# Shaping a nanobody against a GrpB domain protein

Target, a GrpB domain protein: MPIQVVEYDPAWPEYFASLSAELATVLAGLPVRIEHVGSTSVPGLWAKPVLDVDIVTAPAHVPAVIAALAAAGYTHRGNLGIPGREAIASPSDVWHAAKHGGLKRNIYVCADGCLALRNHLAVRDVLREREDVREEYAATKRRLGEQTDDINVYVEGKSEVLGRILEAGGISAAERESVKDVNRASEPTGA

Starting binder, a 124-residue nanobody (VHH): QVQLVESGGGLVQAGDSLRLACAASGITDKIEVMGWFRQAPGKEREYIARISLDIDLTYYADSVKGRYTISRDNAKNTAYLQMNSLKPEDTANYYCAAVELVPNSFSVILKNYWGQGTQVTVSS

Folding the sequences together gives this model.
Amino acid sequence: MPIQVVEYDPAWPEYFASLSAELATVLAGLPVRIEHVGSTSVPGLWAKPVLDVDIVTAPAHVPAVIAALAAAGYTHRGNLGIPGREAIASPSDVWHAAKHGGLKRNIYVCADGCLALRNHLAVRDVLREREDVREEYAATKRRLGEQTDDINVYVEGKSEVLGRILEAGGISAAERESVKDVNRASEPTGA
Amino acid sequence: QVQLVESGGGLVQAGDSLRLACAASGITDKIEVMGWFRQAPGKEREYIARISLDIDLTYYADSVKGRYTISRDNAKNTAYLQMNSLKPEDTANYYCAAVELVPNSFSVILKNYWGQGTQVTVSS
Repeated sequence: MPIQVVEYDPAWPEYFASLSAELATVLAGLPVRIEHVGSTSVPGLWAKPVLDVDIVTAPAHVPAVIAALAAAGYTHRGNLGIPGREAIASPSDVWHAAKHGGLKRNIYVCADGCLALRNHLAVRDVLREREDVREEYAATKRRLGEQTDDINVYVEGKSEVLGRILEAGGISAAERESVKDVNRASEPTGA
Repeated sequence: QVQLVESGGGLVQAGDSLRLACAASGITDKIEVMGWFRQAPGKEREYIARISLDIDLTYYADSVKGRYTISRDNAKNTAYLQMNSLKPEDTANYYCAAVELVPNSFSVILKNYWGQGTQVTVSS
């Protein structure tokens, strides 16, 4: 199916706030922070309408966070080949979908300091600060979305632009190569 | 910051009811969640009930579901736990808890607060 890139929706931060309140209820008592990441966290950026959320906690608390999510009906899917980042499937009932504008929700539990988290934050922060990079990234995504229906090709094609973004955000060359290797070897579902 | 004070504990007989109250004071305008933990002697702390203030979401542990009801009085910044059909195994120290959402741009920190606890003892 075609990859849909749409204009920034100012309701996206409100959907993040709503999901944060839900997660705060599930994770009450645990020392976490919740980060809005990915393209929908960048005002003005054309994006796939996907709510990307990182639940960040100290490495020692990751199992407790996963257990609390599981008790509330979330599903732990594992790290899917990305160290320090644990994928979480949200409950799929109609009420939850309506609360988030029908956006797909990519939820991750991240050990604080892990490379995946640092990459997510670096990309977000660079894209928010640098209009030139933001416009290049948006144009690349739009071009790839028009040229391919294969999500793996779409993700791989973004890797070069992502590398430039990570460099601008201070991620080392060795760490950038590690991100490219994971993206080539894994089956990621879009960012 | 935020202080939480529990009240309403005591000694009751099995089958009785009790109502616990937790009053929140200080800078409370960012409190999103209020709830209750309990800890019996020699056991781990158990999160038994919580209520979100913005999205009207409640959660109960299976051990108390159907017997306990959490509610809140927004005007008094107070959460209540109505405990019905009490059993000797409900004997524990009951702690109020709250979660403040501390936003920072596109992130939210969950800041937790704890009360000092109030004892509930259920005799057979």

Residues are numbered sequentially along each chain, without an antibody numbering scheme. The site ran from a target helix carrying F16, A21, A24 and T25, through a loop at A28 to P31, into a strand at V32 to H36. Another helical stretch, with R124, D125 and R128, lay near the end of that strand.

The nanobody's CDR1 and CDR2 loops rested on the first helix, while CDR3 reached the target loop and ran alongside the strand, joined to it by backbone hydrogen bonds.

Structures and outcomes were computed, not measured, with each effect judged by comparing predicted interfaces. Each variant was made from the running best and compared with it.

## CDR2 at the end of the helix

The first replacement was R50K in CDR2. The binder's R50 lay against target T25 and hydrogen-bonded to the backbone of T25 and V26. The variant was a better predicted binder than the starting design and became the running best.

K50 kept the T25 contact and the bond to V26, gave up the bond to T25 and added a contact with A28. Elsewhere, binder E32 and Y47 lost touch with target A21 and A28, respectively. Helix ends like this one expose backbone carbonyls that suit a positive group, and the slimmer lysine may have fitted there more easily, though the contacts alone did not explain the gain.

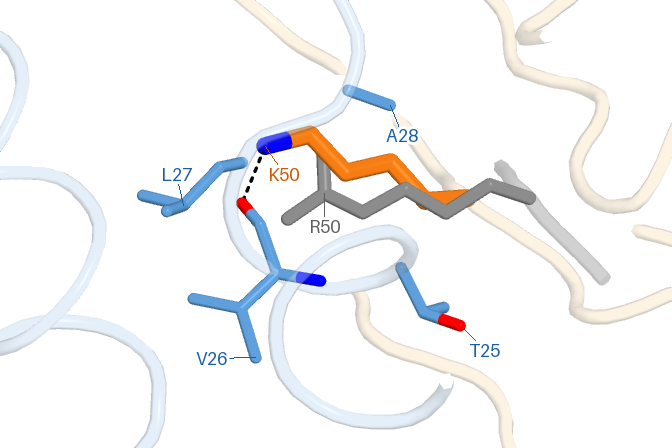
R50K beside target T25, V26, L27 and A28, with the old side chain in gray, the new one in orange and target residues in blue. Throughout, dashed lines are the polar contacts of just the one model drawn; only those that persist from model to model count as bonds in the text.

## CDR3 along the strand and loop

With K50 carried forward, V108T changed a CDR3 valine that touched target F16 and paired its backbone with I34. The result was a far poorer predicted binder. T108 held the backbone bond but lost F16, the nanobody shifted, and binder L101 came away from target A24. Threonine has nearly the shape of valine, with a hydroxyl in place of a methyl, so the likely cause was polarity introduced beside an aromatic ring.

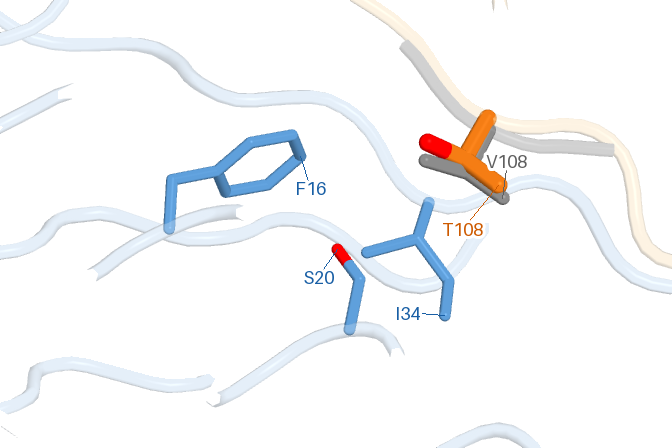
V108T with target F16, S20 and I34.

Binder N112 sat against target G29 and hydrogen-bonded to the backbone of G29 and L30. The replacement N112H made a much poorer predicted binder, for which no reliable placement on the target emerged. Bonds to a loop's backbone demand precise distances and angles, and the bulkier histidine ring probably could not reproduce those of the small amide.

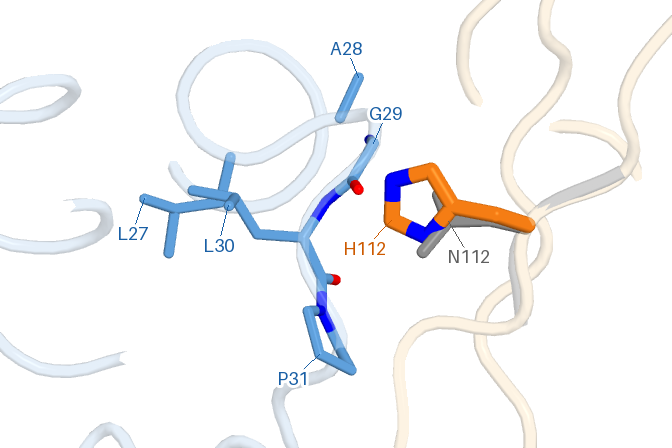
N112H laid onto the earlier design's pose, with target L27, A28, G29, L30 and P31.

V108S put serine in place of the binder valine lying between target F16 and I34. This variant was a far poorer predicted binder than the running best, and its bound arrangement was uncertain. Serine is both smaller and more polar than valine, so it presumably left F16 without a hydrophobic partner.

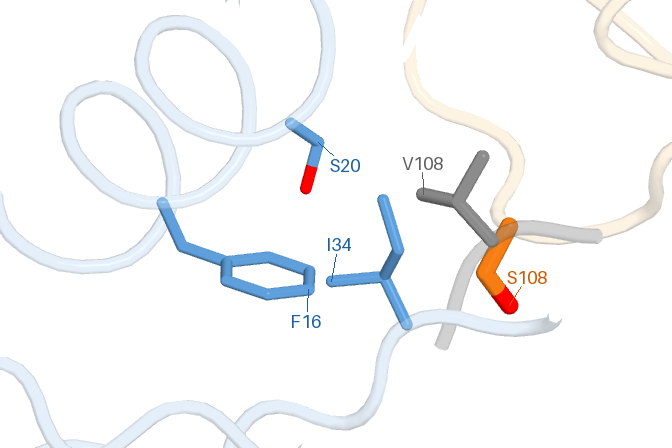
V108S superimposed on the earlier design's pose, beside target F16, S20 and I34.

In V108N, the same valine, with its F16 contact and backbone bond to I34, gave way to asparagine. Again the design was a much poorer predicted binder and could not be placed with confidence. Threonine, serine and asparagine differ in shape but are all polar, which suggested that this spot needed a nonpolar surface.

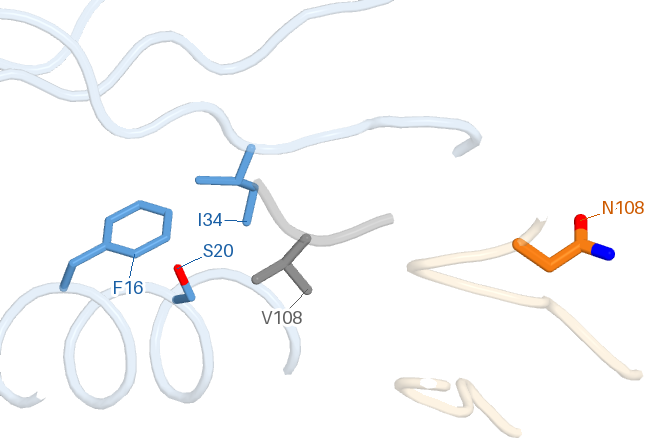
V108N overlaid on the earlier design's pose, with target F16, S20 and I34.

Next door, S107Q lengthened a binder serine that touched target E35. It proved a far poorer predicted binder, with no trustworthy complex from which to read contacts. Glutamine can form hydrogen bonds as serine does, so size was the likelier problem. Position 107 lay between two residues paired with the target backbone, where there may have been little spare room.

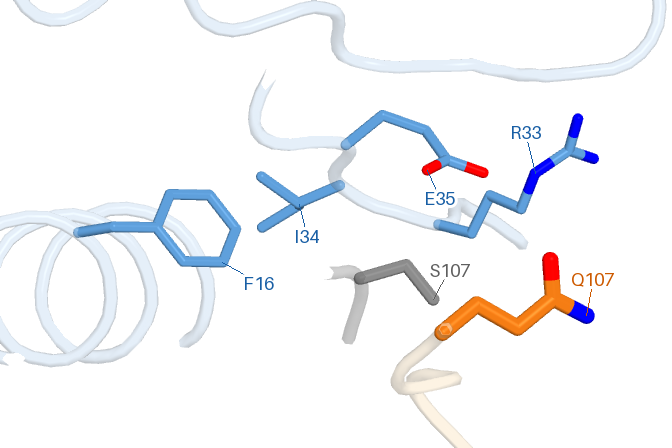
S107Q laid onto the earlier design's pose, near target F16, R33, I34 and E35.

The binder's L110 nestled among target A24, L27, V32 and I34, and its backbone bonded to that of V32. Trimming it with L110A gave a much poorer predicted binder whose position on the target was unresolved. Those target residues formed a hydrophobic hollow between helix and strand, and alanine's lone methyl probably left most of it empty.

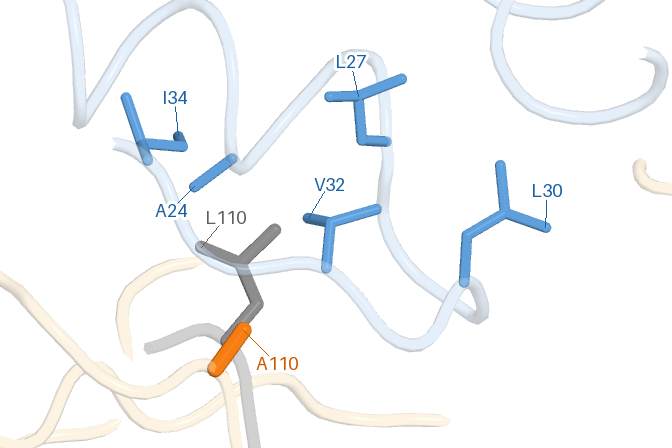
L110A superimposed on the earlier design's pose, with target A24, L27, L30, V32 and I34.

L110Q exchanged the leucine in that hollow for a side chain of similar bulk ending in an amide. This too was a far poorer predicted binder, lacking a dependable bound structure. Volume alone was apparently insufficient: burying an amide costs it hydrogen bonds to water, which hydrocarbon side chains cannot repay.

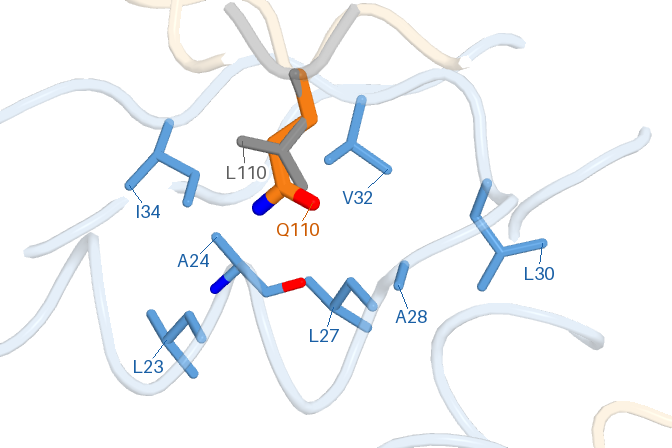
L110Q overlaid on the earlier design's pose, among target L23, A24, L27, A28, L30, V32 and I34.

## CDR2 on the helix face

L57R placed a positive charge where the binder's leucine had leaned on target E22 and T25. The variant came out a much poorer predicted binder. R57 left both helix residues and only grazed target W95 and H96, while binder V33 picked up a contact with A28. No salt bridge to E22 appeared, so the replacement seems to have surrendered useful packing for little return. A nearby opposite charge does not guarantee a pairing.

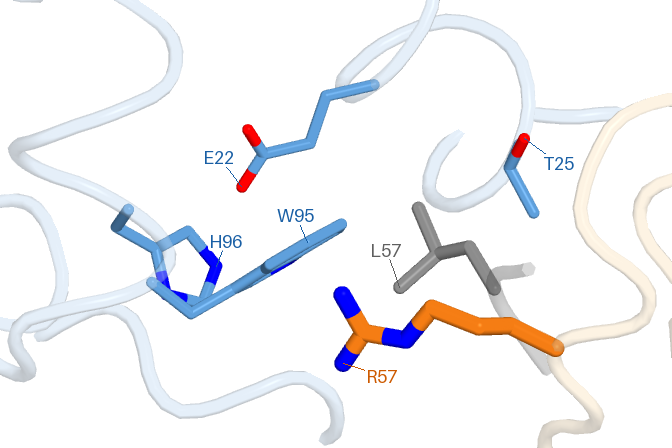
L57R with target E22, T25, W95 and H96.

## CDR3 beside target E35

S107W swapped the binder serine touching target E35 for the largest aromatic side chain. A far poorer predicted binder resulted, and it had no well-defined position on the target. Tryptophan can bury a broad surface where space allows, but here it more likely crowded the paired backbones.

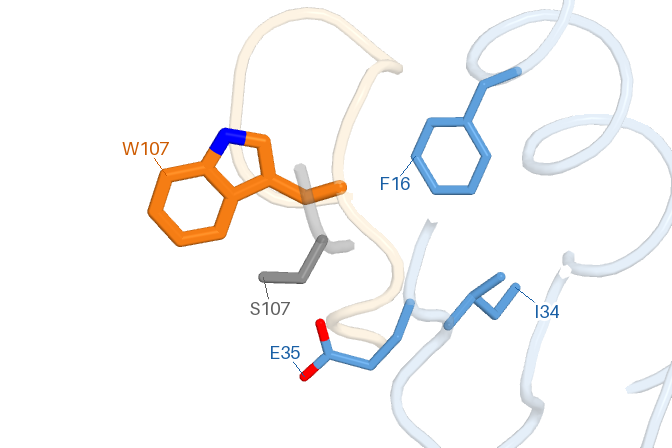
S107W laid onto the earlier design's pose, with target F16, I34 and E35.

With S107H, a smaller and more polar ring replaced that serine beside E35. It was likewise a much poorer predicted binder, with contacts too uncertain to interpret. Glutamine, tryptophan and histidine are chemically varied but all larger than serine, which strengthened the case for a size limit.

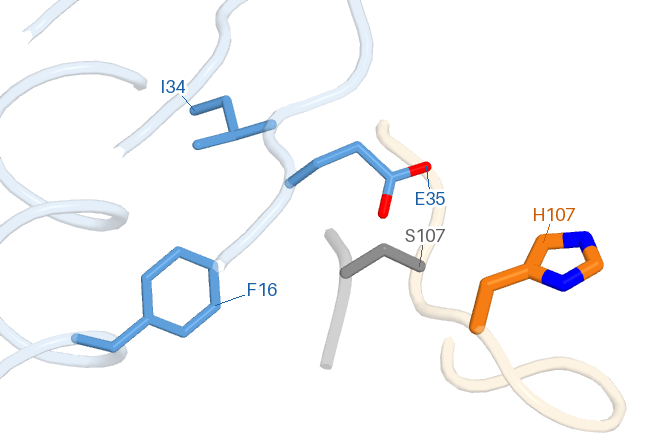
S107H superimposed on the earlier design's pose, beside target F16, I34 and E35.

## CDR1 on the helix face

V33A shortened a CDR1 valine that contacted target A24 and T25. The variant was about as good a predicted binder as the running best, and it was not carried forward. A33 still reached T25 but no longer A24. That contact apparently mattered little, perhaps because binder L101 and L110 also lay against A24.

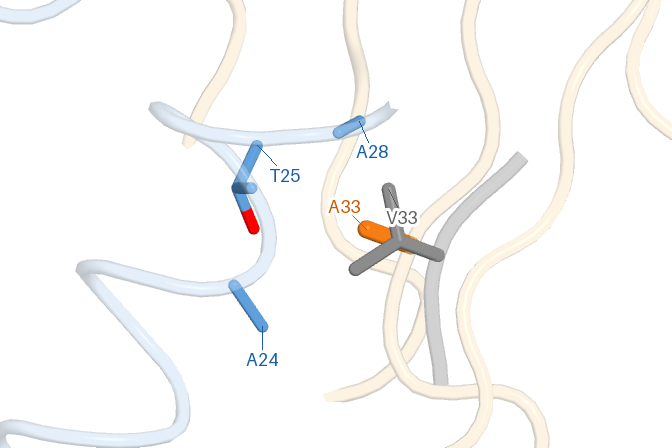
V33A with target A24, T25 and A28.

## CDR3 between the strand and the helices

Binder F106 paired its backbone with target H36 and lay against R124 and R128. F106K replaced its ring with a flexible, positively charged chain. This was a better predicted binder, and the running best now carried both K50 and K106.

K106 preserved the H36 bond and the contacts with both arginines. It added a salt bridge to target D125 and a hydrogen bond from its own backbone to R124, while binder S105 gained a hydrogen bond to R128. Lysine's hydrocarbon stem could plausibly stand in for the ring, and the new polar interactions seem to have outweighed any repulsion from the nearby positive charge of R124.

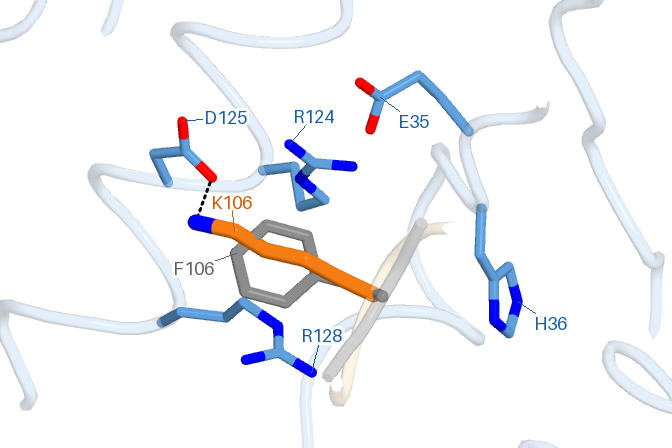
F106K with target E35, H36, R124, D125 and R128.

On this new background, L110K introduced lysine where the binder's leucine touched target A24, V32 and I34 and bonded to the V32 backbone. The design was a far poorer predicted binder, with no convincing bound arrangement. The hollow offered no acidic partner comparable to D125, so burying a charge there was probably costly.

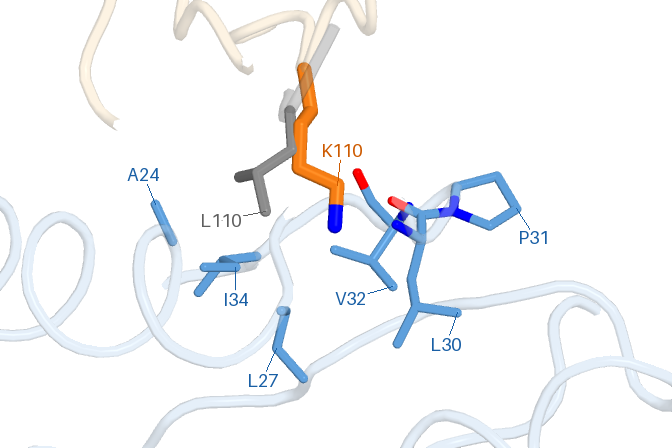
L110K overlaid on the earlier design's pose, with target A24, L27, L30, P31, V32 and I34.

L110Y put an aromatic ring in place of the same leucine, amid target A24, V32 and I34. It also made a much poorer predicted binder that could not be reliably positioned. Tyrosine is longer and more rigid than leucine and has a polar tip. Taken with alanine, glutamine and lysine, it suggested that the hollow required both the size and the nonpolar character of leucine.

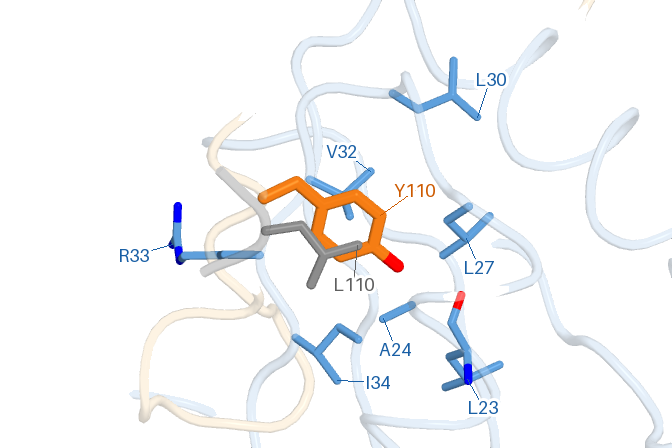
L110Y laid onto the earlier design's pose, among target L23, A24, L27, L30, V32, R33 and I34.

## CDR2 near target A72

In the running best, binder Y59 touched target T25 and V26 and reached A72 on another helix. Y59I yielded a poorer predicted binder. I59 kept T25 and V26 but fell short of A72.

The changes spread across the interface. Binder K50 gained a hydrogen bond to the A28 backbone and K106 settled against D125, but K106 lost its H36 backbone bond and its R128 contact, and S105 lost its bond to R128. Tyrosine's reach may have helped hold the nanobody at an angle that suited CDR3.

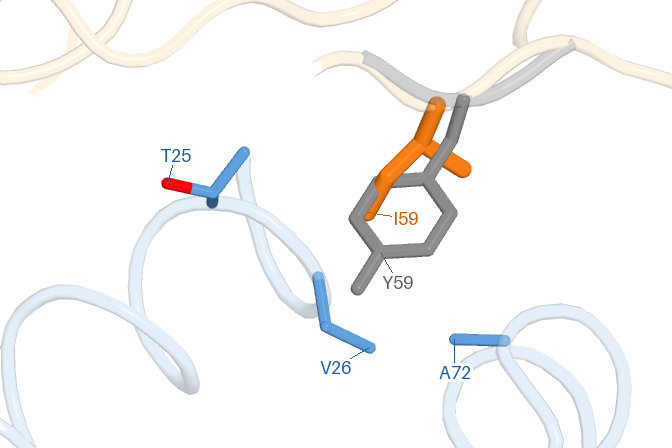
Y59I with target T25, V26 and A72.

## CDR3 at the strand edge

S107K offered a positive charge in place of the binder serine resting against the acidic target E35. The variant was a far poorer predicted binder, and no credible complex emerged to show a salt bridge. As with the other replacements at 107, added bulk was the simplest explanation, and a complementary charge did not make up for it.

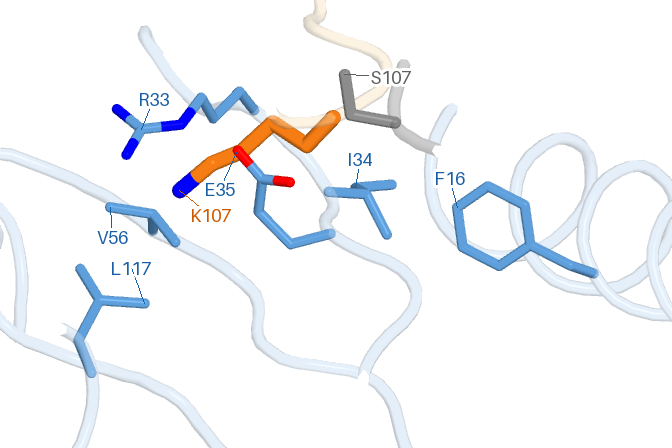
S107K superimposed on the earlier design's pose, with target F16, R33, I34, E35, V56 and L117.

## The whole interface

The best design overall carried R50K and F106K. It was a far better predicted binder than the starting nanobody, and its interface was modelled with confidence.

Its sequence: QVQLVESGGGLVQAGDSLRLACAASGITDKIEVMGWFRQAPGKEREYIAKISLDIDLTYYADSVKGRYTISRDNAKNTAYLQMNSLKPEDTANYYCAAVELVPNSKSVILKNYWGQGTQVTVSS

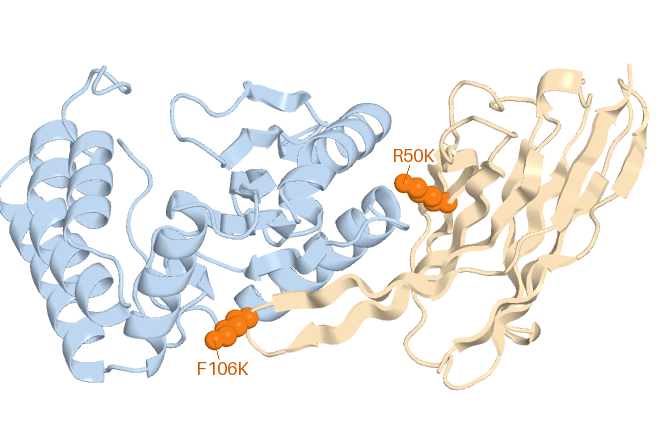
The whole final complex, with the target in pale blue, the binder in pale orange and the side chains changed by R50K and F106K as orange spheres.

## What this target wants from a binder

The predictions favored a CDR3 whose backbone at 106, 108 and 110 paired with target H36, I34 and V32, supported by closely fitted side chains. These were a small serine at 107, a nonpolar valine at 108 against F16, a leucine at 110 in the hollow between helix and strand, and an asparagine at 112 bonding to the target loop. In CDR2, they favored keeping leucine at 57 on the helix face and tyrosine at 59 reaching A72, whereas CDR1 position 33 accepted either valine or alanine.

Lysine was favored where it found a polar partner, at binder position 50 by the helix-end backbone and at 106 by target D125. The predictions argued against extra bulk at 107, polarity at 108, histidine at 112, arginine at 57, the shorter isoleucine at 59, and a small, polar, charged or bulky aromatic side chain at 110.